# Fitting an antibody Fv to an AIG2-like protein

The starting design was an antibody Fv directed at a gamma-glutamylcyclotransferase AIG2-like domain-containing protein from an Acidimicrobiaceae bacterium. All structures and binding effects were computed, not measured.

Target sequence: MEALAVYGTLAPGEKNHWVLSRIGGEWCTGTVRGYTFEITWGAAEGYEGFVADESGGLVQVAVLRSSQLANRWREIDDFEGAGYERRSVDVTLGSGAVVAAQIYVALTDS

Starting design: VH: QVQLVQSGAEVKKPGSSVKVSCKASGGSLSSYYTSWVRQAPGQGLEWMGGIALSFDATNYAQKFQGRVTITADESSAYMELSSLRSEDTAVYYCATVKINNKHYYFDYWGQGTLVTVSS VL: DIQMTQSPSTLSASVGDRVTITCRASQNINIHLAWYQQKPGKAPNLLIYKAKNLYTGVPSRFSGSGSGTEFTLTISSLQPDDLATYYCQQDHEDITFGQGTKVEVK

Binder residues are marked HC (heavy chain) or LC (light chain) and numbered sequentially along each chain; unmarked residues are the target's.

In the starting model, HC Tyr33, HC Ala52 and HC Tyr104 gathered around Trp18, while HC Phe55, HC Ile99 and HC Lys102 covered Phe79. Salt bridges to Arg22 and Glu80 accompanied this hydrophobic packing. The light chain lay along Glu45, Gly46 and Tyr47 and also reached Lys15.

Each design was built from and compared with the incumbent, the best design so far. Substitutions were carried forward only when the design was favored.

## 1. HC p.Asn101Tyr and LC p.Ile31Leu

The calculation strongly disfavored HC p.Asn101Tyr with LC p.Ile31Leu. In CDR-L1, leucine kept isoleucine's contact with Glu45 but lost Gly46. In CDR-H3, tyrosine found no stable partner where asparagine had grazed Ala43 and Phe79, and nearby HC His103 let go of Ala43 and Tyr47. Either loop could have been responsible.

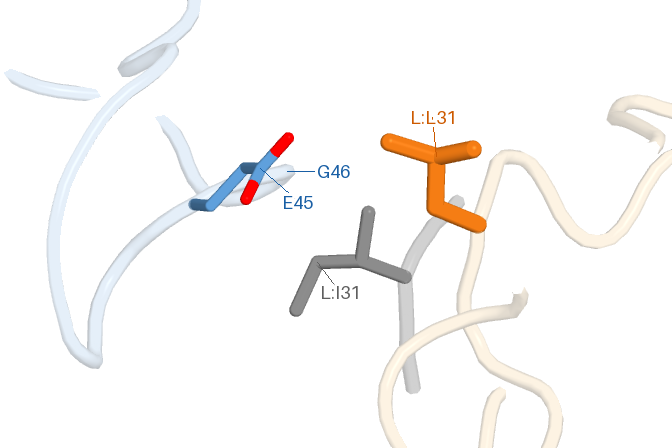
LC p.Ile31Leu beside Glu45 and Gly46, with the old side chain gray, the new one orange and target residues blue. Only one of the repeated predictions is pictured each time, with dashes for its possible hydrogen bonds; only those that persist from model to model count as bonds in the text.

## 2. HC p.Thr58Leu and HC p.Lys102Asn

Predicted affinity was much lower with HC p.Thr58Leu and HC p.Lys102Asn. Asparagine preserved lysine's contacts with Tyr47 and Phe79 and added a hydrogen bond to Asn16, but a neutral amide could not sustain the Glu80 salt bridge. That loss plausibly mattered, although leucine also gave up threonine's faint contact with Trp18.

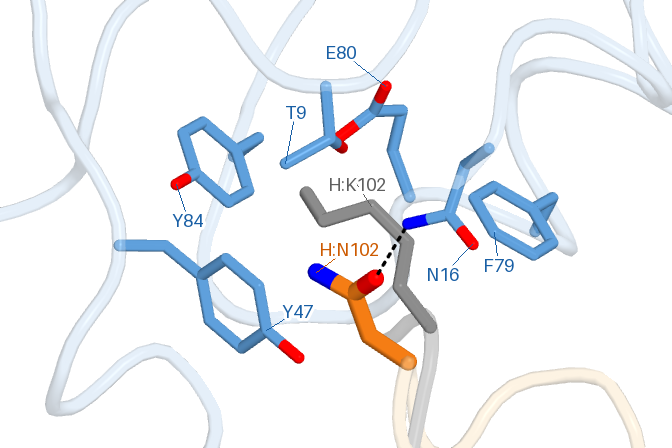
HC p.Lys102Asn among Asn16, Tyr47, Phe79 and Glu80.

## 3. HC p.Asn59Tyr and LC p.Ile31Phe

Combining HC p.Asn59Tyr with LC p.Ile31Phe was strongly disfavored. Asparagine had rested on Trp18, and isoleucine on Glu45 and Gly46. The larger rings may have been hard to accommodate, but the complex could not be modelled reliably enough to tell.

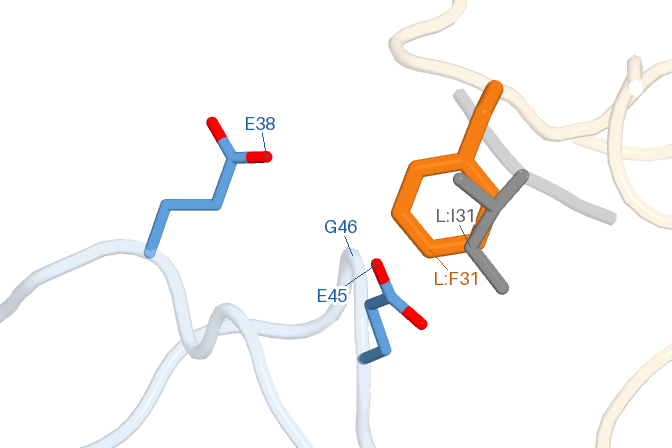
LC p.Ile31Phe near Glu38, Glu45 and Gly46.

## 4. LC p.Lys52Arg and LC p.Glu93Trp

With LC p.Lys52Arg and LC p.Glu93Trp, predicted affinity was higher, and this design became the incumbent. In CDR-L2, arginine formed a salt bridge with Glu45, which lysine had only brushed. In CDR-L3, an unengaged glutamate gave way to an indole lying against Glu14 and Lys15, whose methylene groups offer nonpolar surface. Either gain, or both, could explain the result.

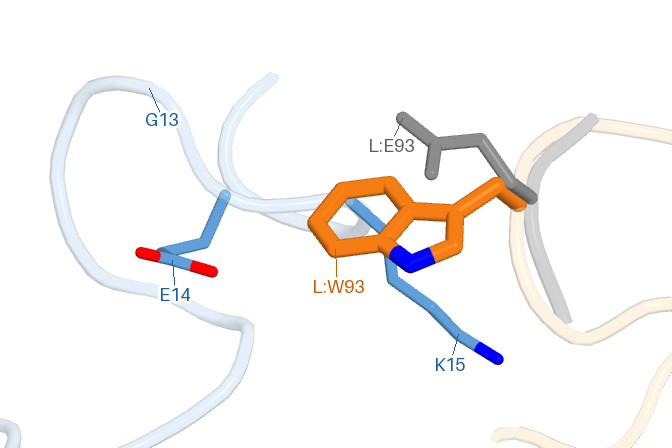
LC p.Glu93Trp beside Gly13, Glu14 and Lys15.

## 5. HC p.Asn101Glu and HC p.Tyr104Trp

HC p.Asn101Glu with HC p.Tyr104Trp was disfavored relative to the new incumbent. Tyrosine had hydrogen-bonded to Asn16 and packed against Trp18; tryptophan exchanged both for contact with Phe79. Glutamate lost asparagine's glancing contacts, perhaps repelled by Asp78.

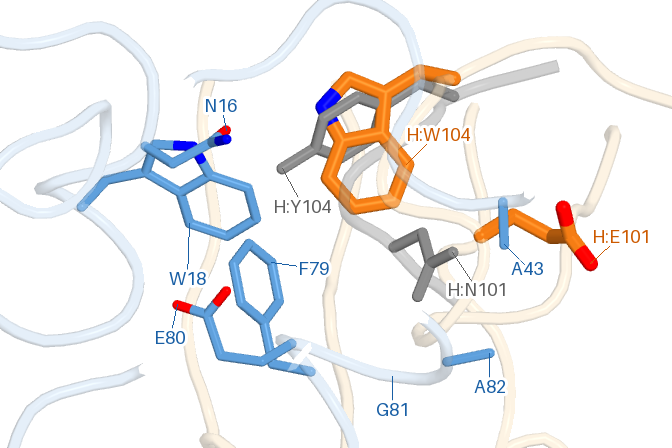
HC p.Tyr104Trp and HC p.Asn101Glu with Asn16, Trp18, Ala43 and Phe79.

## 6. HC p.Asp56Glu and LC p.Ile31Ala

HC p.Asp56Glu and LC p.Ile31Ala together gave much lower predicted affinity. The longer acid in CDR-H2 moved its salt bridge from Arg22 to Arg72. Alanine no longer reached Glu45 or Gly46, and its neighbors lost their hydrogen bonds to Glu38 and Gly46, suggesting that isoleucine had helped seat CDR-L1.

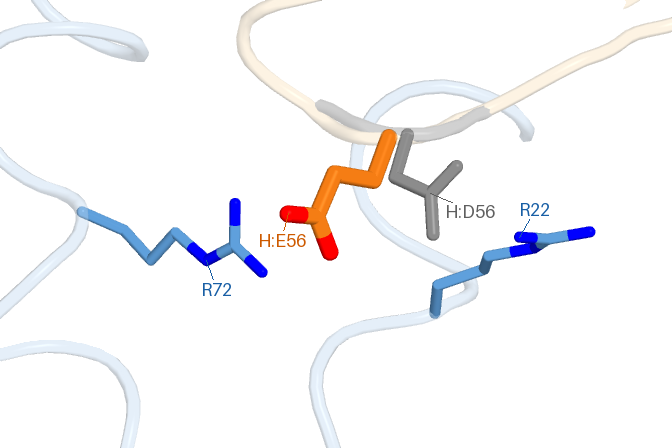
HC p.Asp56Glu with Arg22 and Arg72.

## 7. HC p.Phe55Tyr and HC p.His103Leu

The calculation disfavored HC p.Phe55Tyr with HC p.His103Leu. Tyrosine gained Trp18 contact and a hydrogen bond to the Glu75 backbone, but left Ile76. Leucine, lacking a ring or polar group, reproduced neither histidine's packing against Tyr47 nor its bond to the Ala43 backbone. The losses apparently outweighed the gains.

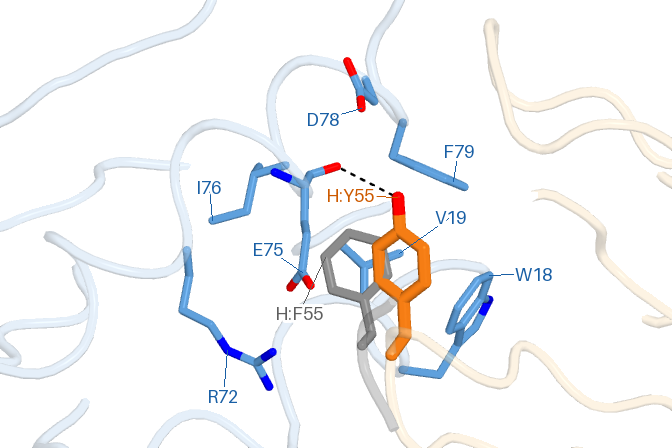
HC p.Phe55Tyr among Trp18, Val19, Glu75, Ile76 and Phe79.

## 8. HC p.His103Tyr and LC p.Trp93Tyr

Pairing HC p.His103Tyr with LC p.Trp93Tyr lowered predicted affinity sharply. The HC tyrosine stayed on Tyr47 but bonded to the backbone of Glu45 instead of Ala43. The LC tyrosine, smaller than tryptophan, merely skimmed Glu14 and left Lys15. Packing on Ile76 and Phe79 also thinned, so reduced burial was a plausible cause.

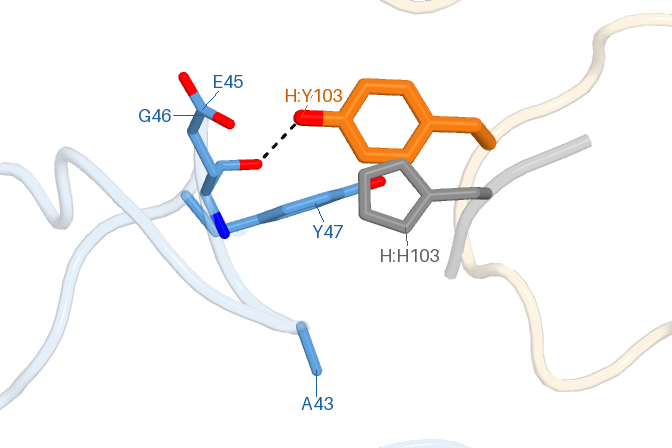
HC p.His103Tyr near Ala43, Glu45 and Tyr47.

## 9. HC p.Asn101Gln and HC p.Tyr104Ile

The design carrying HC p.Asn101Gln and HC p.Tyr104Ile was strongly disfavored. Glutamine remained peripheral, like asparagine, whereas isoleucine held neither Asn16 nor Trp18. Losing tyrosine's reach and hydroxyl seemed the likelier explanation, though it was not tested alone.

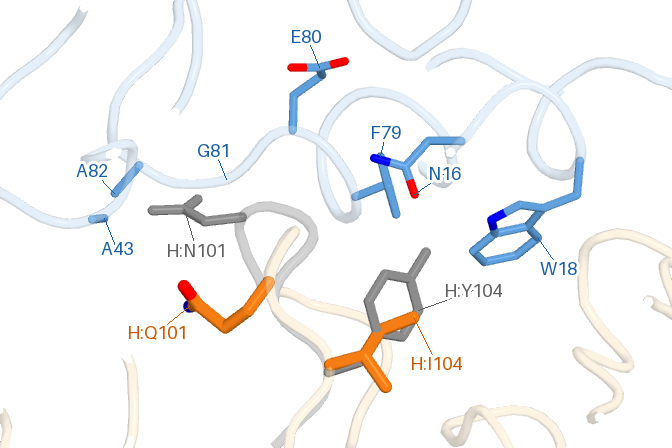
HC p.Asn101Gln and HC p.Tyr104Ile with Asn16, Trp18, Ala43 and Phe79.

## 10. HC p.Phe55Tyr and HC p.Asp56Pro

Predicted affinity was lower after HC p.Phe55Tyr and HC p.Asp56Pro. Tyrosine again traded Ile76 for Trp18, hinting that its hydroxyl repositioned the ring. Proline, uncharged and conformationally restricted, reduced the Arg22 salt bridge to a passing contact.

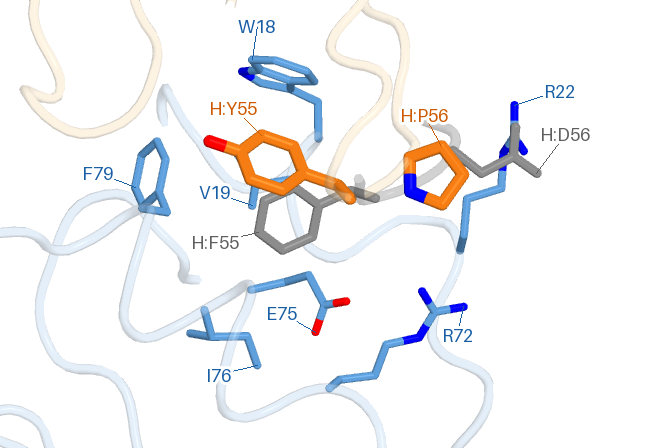
HC p.Phe55Tyr and HC p.Asp56Pro near Trp18, Arg22, Arg72 and Ile76.

## 11. HC p.Tyr104Ser and LC p.Arg52Met

HC p.Tyr104Ser plus LC p.Arg52Met was heavily disfavored by the calculation. No dependable binding geometry emerged, leaving only a chemical inference: serine lacked the ring that had met Trp18, and methionine the charge that had paired with Glu45.

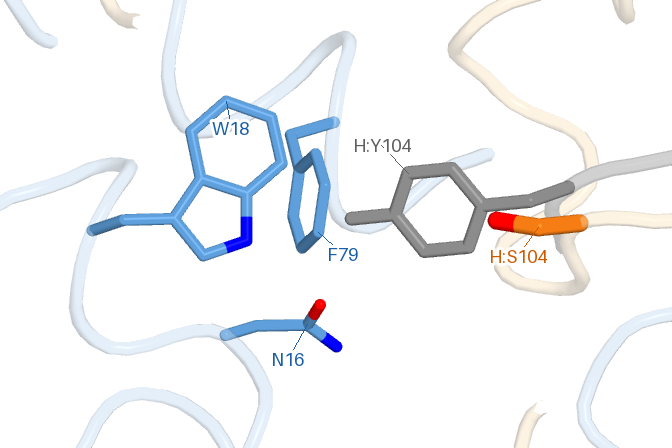
HC p.Tyr104Ser with Asn16, Trp18 and Phe79.

## 12. HC p.Tyr104Phe and LC p.Asn30Leu

Introducing HC p.Tyr104Phe and LC p.Asn30Leu lowered predicted affinity. Phenylalanine kept Trp18 and reached Phe79 but lost the hydrogen bond to Asn16. Leucine settled against Gly46, giving up asparagine's bond to Glu38. Added nonpolar contact apparently did not repay the polar losses.

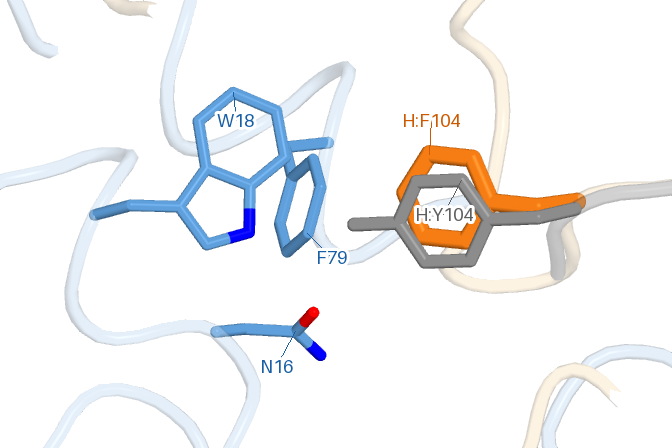
HC p.Tyr104Phe beside Asn16, Trp18 and Phe79.

## 13. HC p.Ile99Arg and HC p.Tyr104Leu

For HC p.Ile99Arg with HC p.Tyr104Leu, predicted affinity was far lower. Arginine formed a salt bridge with Asp78 but abandoned isoleucine's packing against Phe79, while leucine lost Asn16 and Trp18. Charge pairing carries a desolvation cost and probably could not offset the vacated aromatic surfaces.

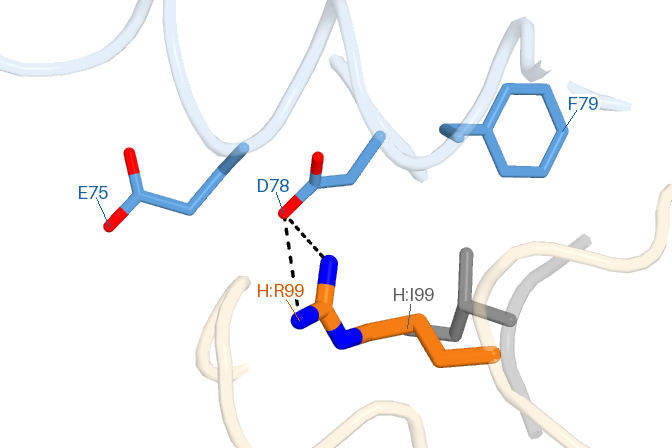
HC p.Ile99Arg near Glu75, Asp78 and Phe79.

## 14. HC p.Tyr33Trp and HC p.Asn100Ser

HC p.Tyr33Trp with HC p.Asn100Ser was disfavored. In CDR-H1, tryptophan met Trp18 as tyrosine had; in CDR-H3, serine shed only marginal contacts with Asp78 and Phe79. HC Lys102 slipped off Phe79, but the contacts offered no clear explanation.

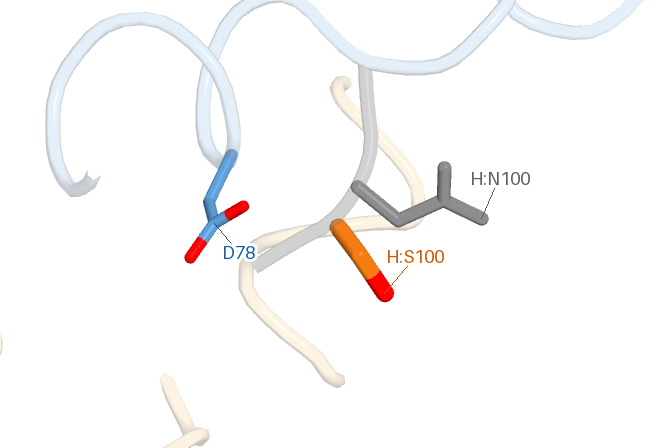
HC p.Asn100Ser beside Asp78.

## 15. HC p.Tyr33Gly and LC p.Asn30Glu

The calculation strongly disfavored HC p.Tyr33Gly with LC p.Asn30Glu, and the Fv's placement was uncertain. Glycine removed a ring that had flanked Trp18, while glutamate put a negative charge where asparagine had bonded to Glu38. Lost packing and repulsion were both plausible.

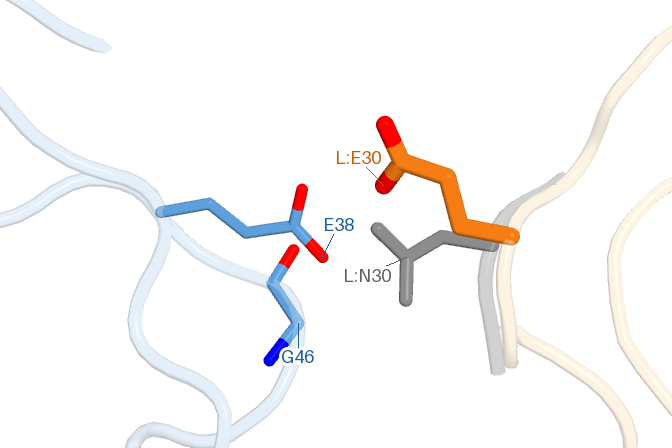
LC p.Asn30Glu near Glu38 and Gly46, with the variant overlaid on the incumbent's pose.

## 16. HC p.Phe55Asn and HC p.Asp56Trp

Lower predicted affinity followed HC p.Phe55Asn and HC p.Asp56Trp. Small, polar asparagine retained Glu75 but lost hydrophobic Val19, Ile76 and Phe79. Tryptophan bonded to Arg22 through its own backbone, without aspartate's salt bridge. Both changes may have loosened CDR-H2.

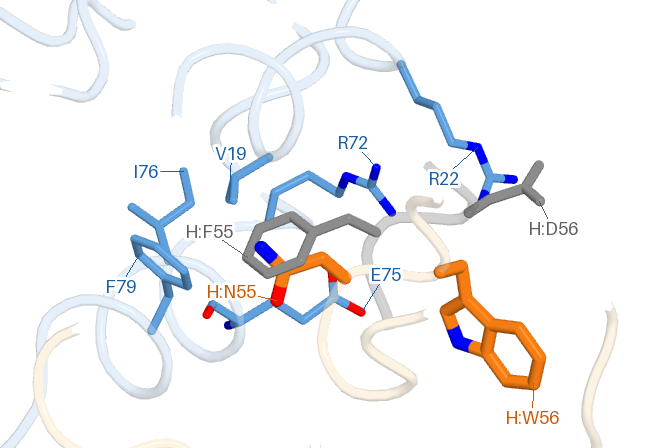
HC p.Phe55Asn and HC p.Asp56Trp among Val19, Arg22, Glu75, Ile76 and Phe79.

## 17. HC p.Ala52Met and HC p.Ile99Val

The calculation strongly favored HC p.Ala52Met with HC p.Ile99Val, and both were kept. Alanine in CDR-H2 had packed only against Trp18; flexible methionine extended to Val19 and Phe79 as well. Valine preserved isoleucine's Phe79 contact and, being smaller, may have made room. Fuller hydrophobic packing probably explained the gain, although neither substitution was tested alone.

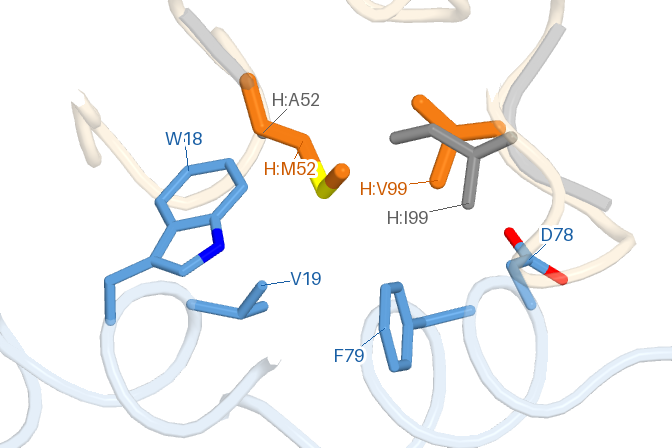
HC p.Ala52Met and HC p.Ile99Val with Trp18, Val19, Asp78 and Phe79.

## What this target wants from a binder

Design 17 was best overall, with much higher predicted affinity than the start and a confidently modelled interface. It carried HC p.Ala52Met, HC p.Ile99Val, LC p.Lys52Arg and LC p.Glu93Trp.

Final design: VH: QVQLVQSGAEVKKPGSSVKVSCKASGGSLSSYYTSWVRQAPGQGLEWMGGIMLSFDATNYAQKFQGRVTITADESSAYMELSSLRSEDTAVYYCATVKVNNKHYYFDYWGQGTLVTVSS VL: DIQMTQSPSTLSASVGDRVTITCRASQNINIHLAWYQQKPGKAPNLLIYKARNLYTGVPSRFSGSGSGTEFTLTISSLQPDDLATYYCQQDHWDITFGQGTKVEVK

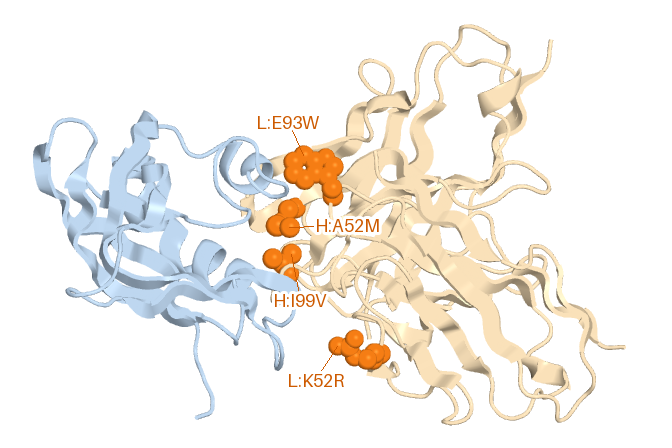
The final complex, with the target pale blue, the binder pale orange and side chains differing from the start as orange spheres.

Because substitutions came in pairs, preferences at single positions remained inferences. The predictions favored close hydrophobic coverage of Trp18, Val19 and Phe79, combining the rings of HC Tyr33 and HC Phe55 with nonpolar HC Met52 and compact HC Val99. HC Tyr104 supplied both a ring for Trp18 and a hydroxyl for Asn16. LC Ile31 suited Glu45 and Gly46, and the broad indole of LC Trp93 suited Glu14 and Lys15.

Around this packing, the predictions favored complementary polar partners: HC Asp56 for Arg22, HC Lys102 for Glu80, LC Arg52 for Glu45 and neutral LC Asn30 for Glu38. They disfavored designs that removed these pairings, reshaped LC Ile31, gave up hydrophobic contact for a new polar bond, or replaced HC Tyr104, especially with a nonaromatic side chain.